# Edits to a nanobody designed against a *Leptolyngbya* 2OG-Fe(II) oxygenase

Target, a 2OG-Fe(II) oxygenase from *Leptolyngbya*: MKLAARYVQIDNWLSVEEHRHLLNYVSQQQPNFEPADMPFEGAVHRKAWVLFSFPEFSSLVEARIQAIFPDILAQLSLPSFEISQIEAQLTAHNDGNYYKIHTDNGIYHKSFESKVKTRLLTYVYYFHNEPKAFSGGELRLYDSTIVDNLYCYADSFQSIEPRNNRMIFFLSRQFHEVMPVSCSSQAFADSRFTINGWIHGLRPKSSPHRALSVRAGLKIGAPGGEVS

Starting nanobody (numbered sequentially, not by an antibody scheme): QVQLVESGGGLVQAGGSLRLSCAASGRTVSDIDVGWFRQAPGKERDIVAAIESLYGRTYYADSVKGRFTISRDNAKNTVYLQMNSLKPEDTAVYYCNAEWVDERAKALLDSWGQGTQVTVSS

Computed backbone of the complex, before any changes:
Amino acid sequence: MKLAARYVQIDNWLSVEEHRHLLNYVSQQQPNFEPADMPFEGAVHRKAWVLFSFPEFSSLVEARIQAIFPDILAQLSLPSFEISQIEAQLTAHNDGNYYKIHTDNGIYHKSFESKVKTRLLTYVYYFHNEPKAFSGGELRLYDSTIVDNLYCYADSFQSIEPRNNRMIFFLSRQFHEVMPVSCSSQAFADSRFTINGWIHGLRPKSSPHRALSVRAGLKIGAPGGEVS
Amino acid sequence: QVQLVESGGGLVQAGGSLRLSCAASGRTVSDIDVGWFRQAPGKERDIVAAIESLYGRTYYADSVKGRFTISRDNAKNTVYLQMNSLKPEDTAVYYCNAEWVDERAKALLDSWGQGTQVTVSS
Repeated sequence: MKLAARYVQIDNWLSVEEHRHLLNYVSQQQPNFEPADMPFEGAVHRKAWVLFSFPEFSSLVEARIQAIFPDILAQLSLPSFEISQIEAQLTAHNDGNYYKIHTDNGIYHKSFESKVKTRLLTYVYYFHNEPKAFSGGELRLYDSTIVDNLYCYADSFQSIEPRNNRMIFFLSRQFHEVMPVSCSSQAFADSRFTINGWIHGLRPKSSPHRALSVRAGLKIGAPGGEVS
Repeated sequence: QVQLVESGGGLVQAGGSLRLSCAASGRTVSDIDVGWFRQAPGKERDIVAAIESLYGRTYYADSVKGRFTISRDNAKNTVYLQMNSLKPEDTAVYYCNAEWVDERAKALLDSWGQGTQVTVSS
């Protein structure tokens, strides 16, 4: 059975003033960005630059997420859960940067412990300087299937443009990919920027993927939309 | 395609230490999630500790927190489990597991090592 990729999109996430302040802040932070794959020469799966500490803006995004969280869950047709943590990263993709297909929910889905905190939702806030000086960098959210008790991605996907001042939310178990960015200037200020991260909650005991694993006697890598 | 070889198990007295190694091949440890699991006789195999691919974020089961440390050495493509203050209840076969998205299979796949026995005597 194929499961269609789903997401919530909110445009004009920040006010004009907040958006302008964020861009000024990011321009000053260039020396503090670290390569996401730098210490691991053989990492062929992602090329990006990341700023891990940006407390003014991470707090802003967290507060807004919490304020609208019930609406996000309703639009995703998800049961209520309490947020245990919101992670945040500030990411830059410049010329030739990408993130090959992956999921975000981690190996912890294999635990039998009922109190496992895990990534349940992924969020990505897109912003850039005008005029837009890069191309590519679309987010592909893939449809998924179970084939021979393996969690697979389909050929079909939703493509989301990195439009300025756009926020999206999707399930952390969904297969996704950032398409390569082209930026001829290679200037940091011309990058595709995101504030992205993960909303954590307690993994419910009765997930579709957990129940399927138990019946089939197989290990399946993706929790379903579970109630905590 | 991804192969894992555990080593470092053995017999140790309570209060002692061991370091387990999980040597990976086929993919770099920075590109995969790696977890240590254990199975004692008559029990389910369950997670002990894990380290995430990209940022090295770690997880520990409550029963081992403060005593065990997971780490990775990207140059040797190896994940370690340092086990200190060992107790008889830590006696089990320890397995490493790697998980990744495989583009050829178009699937989330995993691989298990063969296991290494840890026996803690009182």

Binding was never measured, and all structures and outcomes described here were computed predictions.

## 1. D31E, E52G, K106R

The D31E/E52G/K106R mutant was assessed, and its predicted binding was weaker than that of the parent sequence. In CDR2, G52 lost the glutamate's salt bridge to target R119 and its hydrogen bond and packing with target Y108. Binder R106 kept the lysine's contacts, while position 31 lost only a glancing touch. E52G was thus the likeliest cause, although it was not isolated.

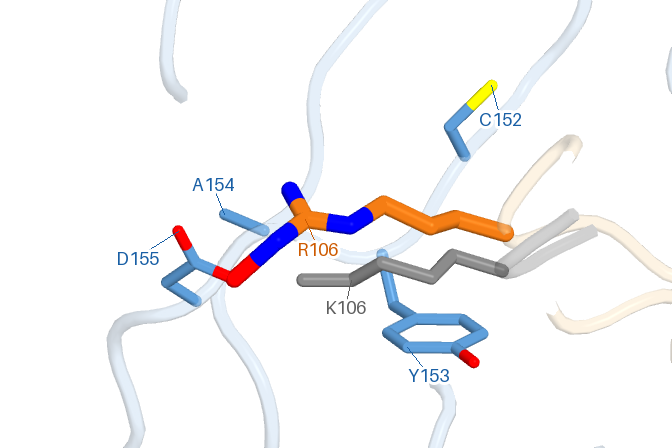
K106R near target Y153 and D155, with the old side chain gray, the new one orange and target residues blue. These views use one predicted model apiece and draw its polar contacts as dashes; the text counts only contacts that most of the models share.

## 2. E99L

E99L made predicted binding far weaker. This CDR3 glutamate had rested against target I107, hydrogen-bonded to target H109 and formed a salt bridge with target K110. Leucine, which can make neither polar interaction, lay against target Y108 in a shifted pose. The site appeared to need the carboxylate.

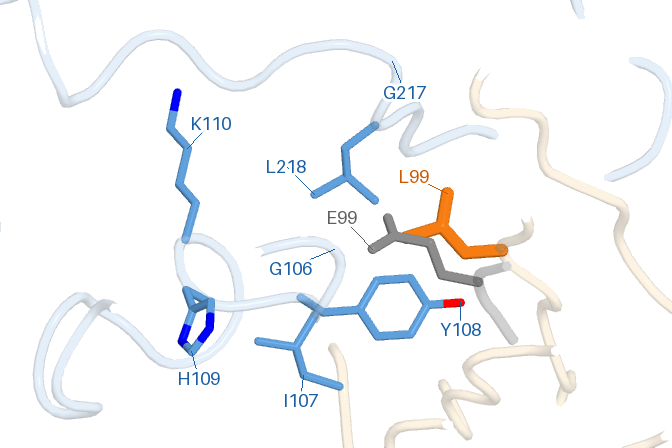
E99L beside target I107, Y108, H109 and K110.

## 3. T28Y, S30Y, N97L

The binder received T28Y, S30Y and N97L, and computed binding was essentially unchanged. In CDR1, Y28 found no lasting partner, and Y30 only grazed target F40, against which serine had packed. In CDR3, L97 stayed against target I107 but lost a hydrogen bond to target K110. The added aromatic bulk seemed to offer little, and the parent sequence was retained.

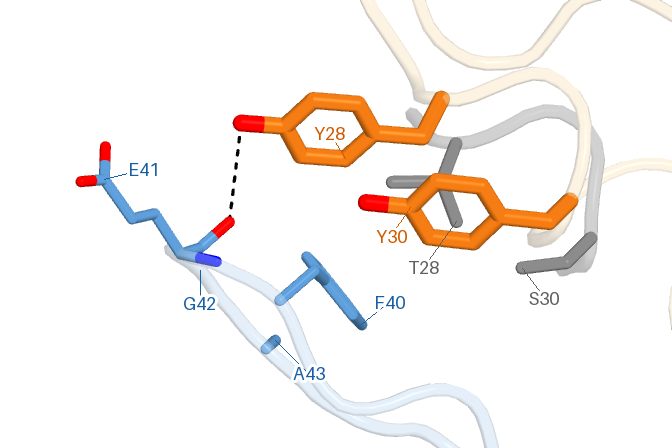
S30Y and T28Y near target F40, E41 and G42.

## 4. Y55F, K106Q, D110E

Under Y55F, K106Q and D110E, the interface was predicted to weaken. Without its hydroxyl, CDR2 residue 55 still packed but no longer hydrogen-bonded to target R46. In CDR3, Q106 exchanged a salt bridge with target D155 for a hydrogen bond, and E110 lost the bridge to target K110. Any of these polar losses could have contributed.

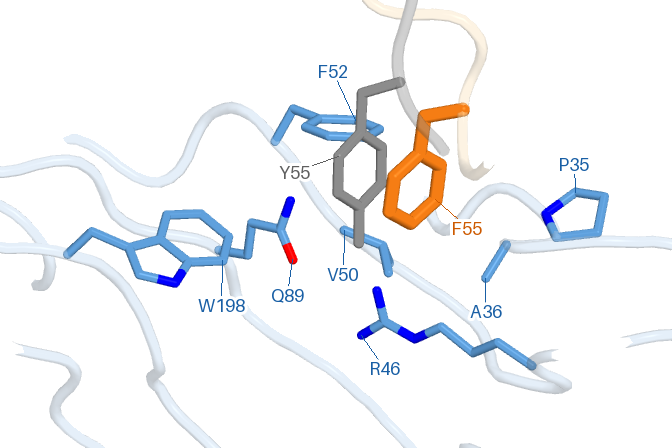
Y55F among target A36, R46, V50 and F52.

## 5. E103G, A107I, L108V

Within CDR3, E103G, A107I and L108V greatly decreased predicted affinity. The original residues had contacted target I101, C152 and Y151, respectively, the last through a backbone hydrogen bond as well as packing. The mutant could not be placed reliably, so its contacts were unknown. A flexible glycine and two β-branched residues may have altered the loop's shape.

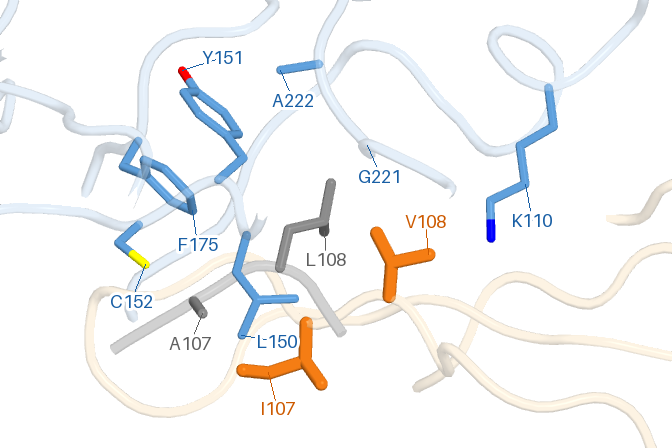
L108V and A107I laid onto the earlier design's pose, near target Y151, C152 and F175.

## 6. E52I

For the E52I mutant, modelled binding was stronger than that of the parent sequence. Isoleucine gave up the salt bridge to target R119 and the hydrogen bond to target Y108 but stayed against that ring. The pose shifted, and binder D33, G35 and F37 also engaged the tyrosine, suggesting that a nonpolar neighbour helped enclose it. E52I was carried forward.

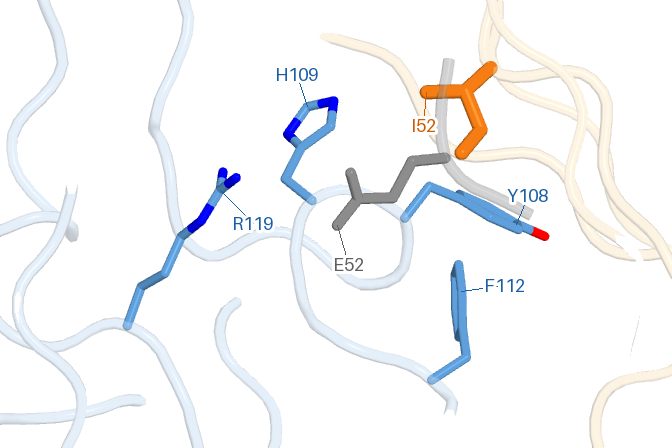
E52I with target Y108, H109, F112 and R119.

## 7. L54A, Y59R, W100Y

Together, L54A, Y59R and W100Y made predicted binding stronger. In CDR2, R59 preserved packing with target F112 and added hydrogen bonds to the backbone of target Y108 and K110, a role suited to arginine's long reach and multiple donors. Binder residue 54 moved from target H45 and H109 to target Y99, while binder residue 100 had no persistent contact before or after. Their contributions were not separated, and all three edits were kept.

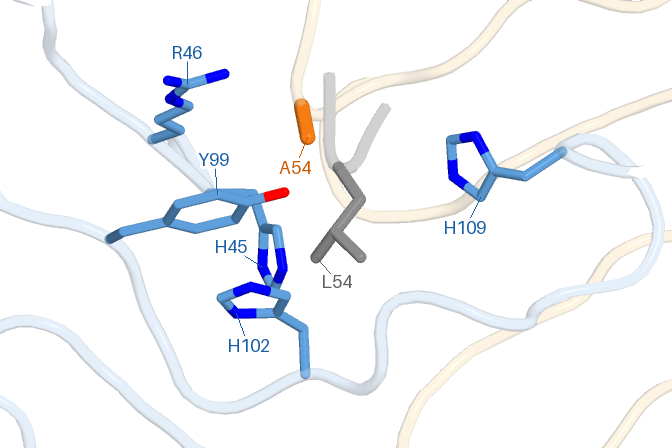
L54A near target H45, Y99 and H109.

## 8. S30G, N97I, R104N

S30G, N97I and R104N were introduced, and the computed outcome was an improvement in binding. Where serine had only brushed the target, G30 in CDR1 formed a backbone hydrogen bond with target V44, perhaps helped by glycine's conformational freedom. Binder I97 retained only the backbone bond among asparagine's contacts with target Y108, and binder residue 104 remained unengaged. No single edit could be credited, and all three entered the parent sequence.

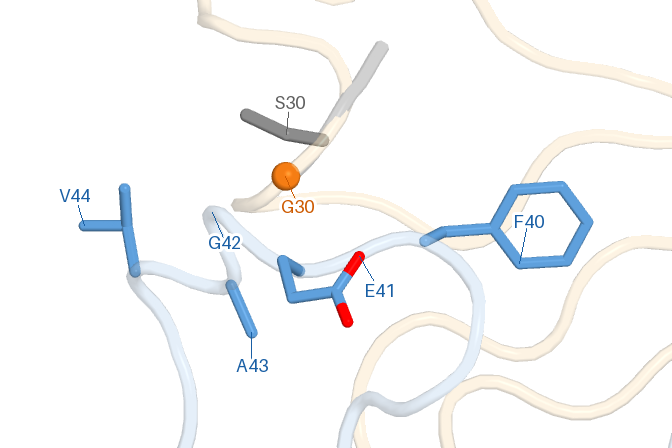
S30G alongside target residues F40 to V44.

## 9. D110G

With D110G, the modelled interface became weaker. In the parent sequence, this CDR3 aspartate formed a salt bridge with target R210 and backbone hydrogen bonds with target L212 and V214. Glycine made none of these, and binder W112 also lost its backbone bond to target V214. Aspartate probably supplied both charge pairing and support for the backbone along this target strand.

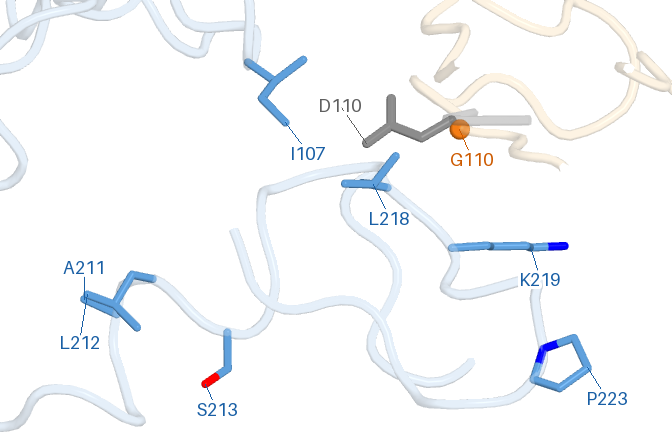
D110G near target L212, S213, L218 and K219.

## 10. G35V, I51P, S53R

The edits G35V, I51P and S53R sharply lowered the binder's expected affinity. In CDR1, V35 touched target Y108 but lacked glycine's backbone hydrogen bond to it. In CDR2, P51 lost contact with target F40, while R53 reached target D37 and H45 from a previously marginal position. Crowding of the tyrosine or backbone distortion by proline could explain the shifted pose and the decline.

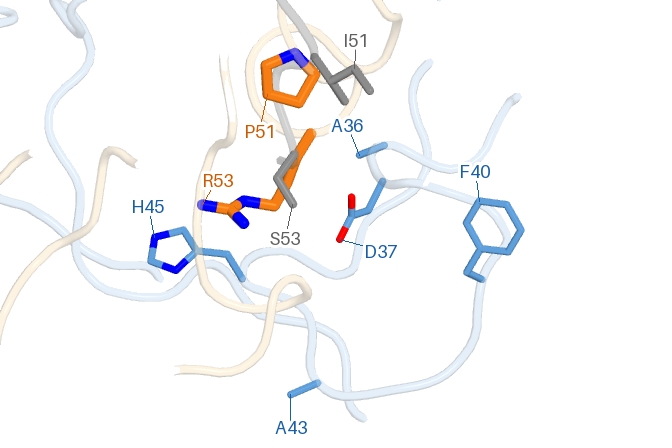
S53R and I51P near target D37, F40 and H45.

## 11. Y55G, R59Y, K106R

When the Y55G/R59Y/K106R mutant was assessed, its predicted binding was far weaker than that of the parent sequence. Binder G55 gained a backbone bond to target A36 but lacked the ring that had lain against target R46, H109 and W198. Binder Y59 lost arginine's bonds to the target backbone, whereas binder R106 kept the lysine's contacts. The two CDR2 edits were therefore the more plausible causes.

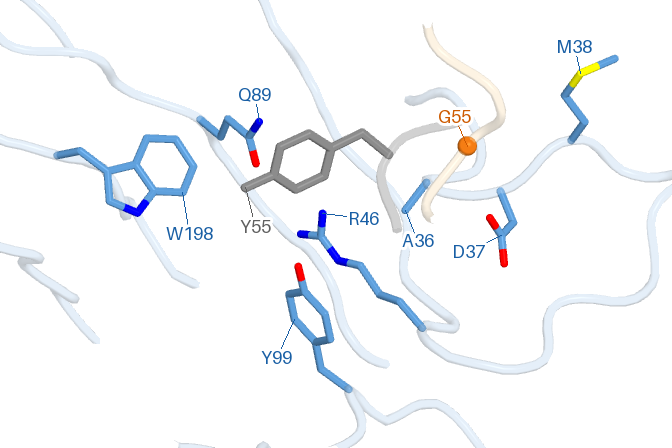
Y55G with target A36, R46 and W198.

## 12. D33F, V101M, K106L

D33F, V101M and K106L made computed binding much weaker. Binder residue 33 lost target Y108, residue 101 left target I101 and F175, and residue 106 gave up its backbone bond to target Y153 and salt bridge with target D155. The nanobody adopted a different pose, with its L106 near target L78 and L120, so the new contacts could not identify which edit was responsible.

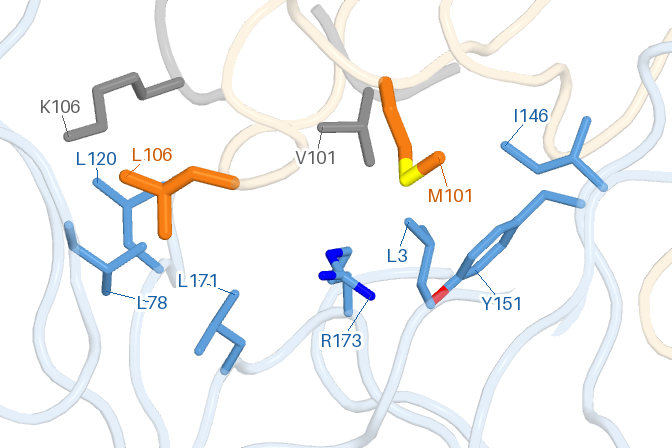
K106L and V101M, with the old binder laid onto the new pose, near target L78, L120, Y151 and R173.

## 13. G35D

A single edit, G35D, was made, and the predicted result was a steep decline in binding. Aspartate gained a salt bridge with target K110 but lost the backbone bond to target Y108. As the pose shifted, binder D33 and A50 also left that ring. As with valine, a side chain here probably intruded on the space the tyrosine needed.

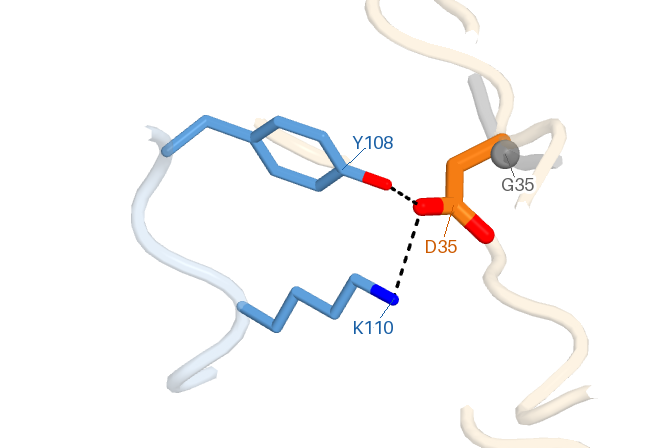
G35D beside target Y108 and K110.

## 14. Y55F, R57F, D110E

Under Y55F, R57F and D110E, the interface was expected to become weaker. Binder F55 preserved the tyrosine's packing, but binder F57 lost a salt bridge with target E34 and contact with target F52. Despite its unchanged charge, binder E110 lost the bonds to target R210, L212 and V214. The contacts implicated the latter two edits without distinguishing between them.

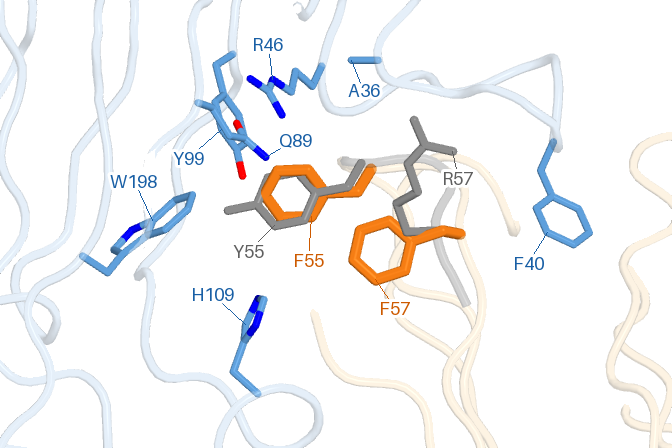
Y55F and R57F with target R46, Q89, H109 and W198.

## The final design and what the predictions favored

Mutant 8 was the best overall, with far stronger predicted binding than the starting nanobody and a confidently modelled interface. It carried S30G, E52I, L54A, Y59R, N97I, W100Y and R104N.

Final sequence: QVQLVESGGGLVQAGGSLRLSCAASGRTVGDIDVGWFRQAPGKERDIVAAIISAYGRTRYADSVKGRFTISRDNAKNTVYLQMNSLKPEDTAVYYCIAEYVDENAKALLDSWGQGTQVTVSS

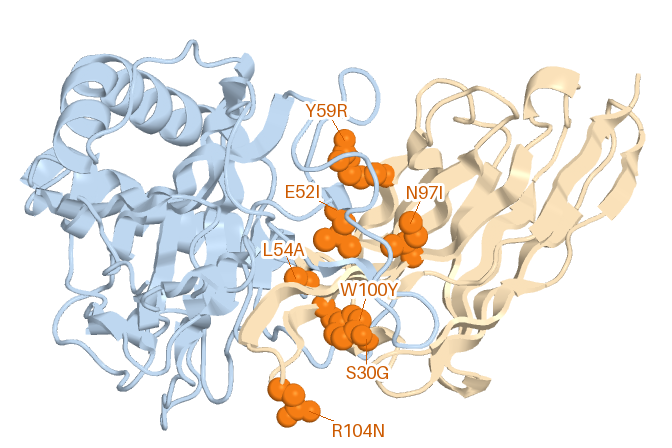
The final complex, with the target pale blue, the binder pale orange and side chains that differ from the start as orange spheres.

The predictions favored a binder that enclosed target Y108, with glycine leaving room at binder position 35 and nonpolar F37, I47, A50 and I52 around the ring. Single edits supported isoleucine over glutamate at 52, glutamate over leucine at 99 and aspartate over glycine at 110. Both of the retained acids ultimately paired with target R210.

Combined edits gave less direct support for an aromatic ring at binder position 55, arginines at 57 and 59, and glycine at 30. Binder K106 paired with target D155, although its replacement was never tested alone.

The predictions disfavored filling binder position 35, removing the acid at 99 or 110 and, less certainly, lengthening residue 110, placing proline at 51 or reshaping CDR3 around 103 to 108. Fit around target Y108 appeared to matter more than an additional salt bridge: E52I gave one up and improved predicted binding, whereas G35D gained one and greatly weakened it.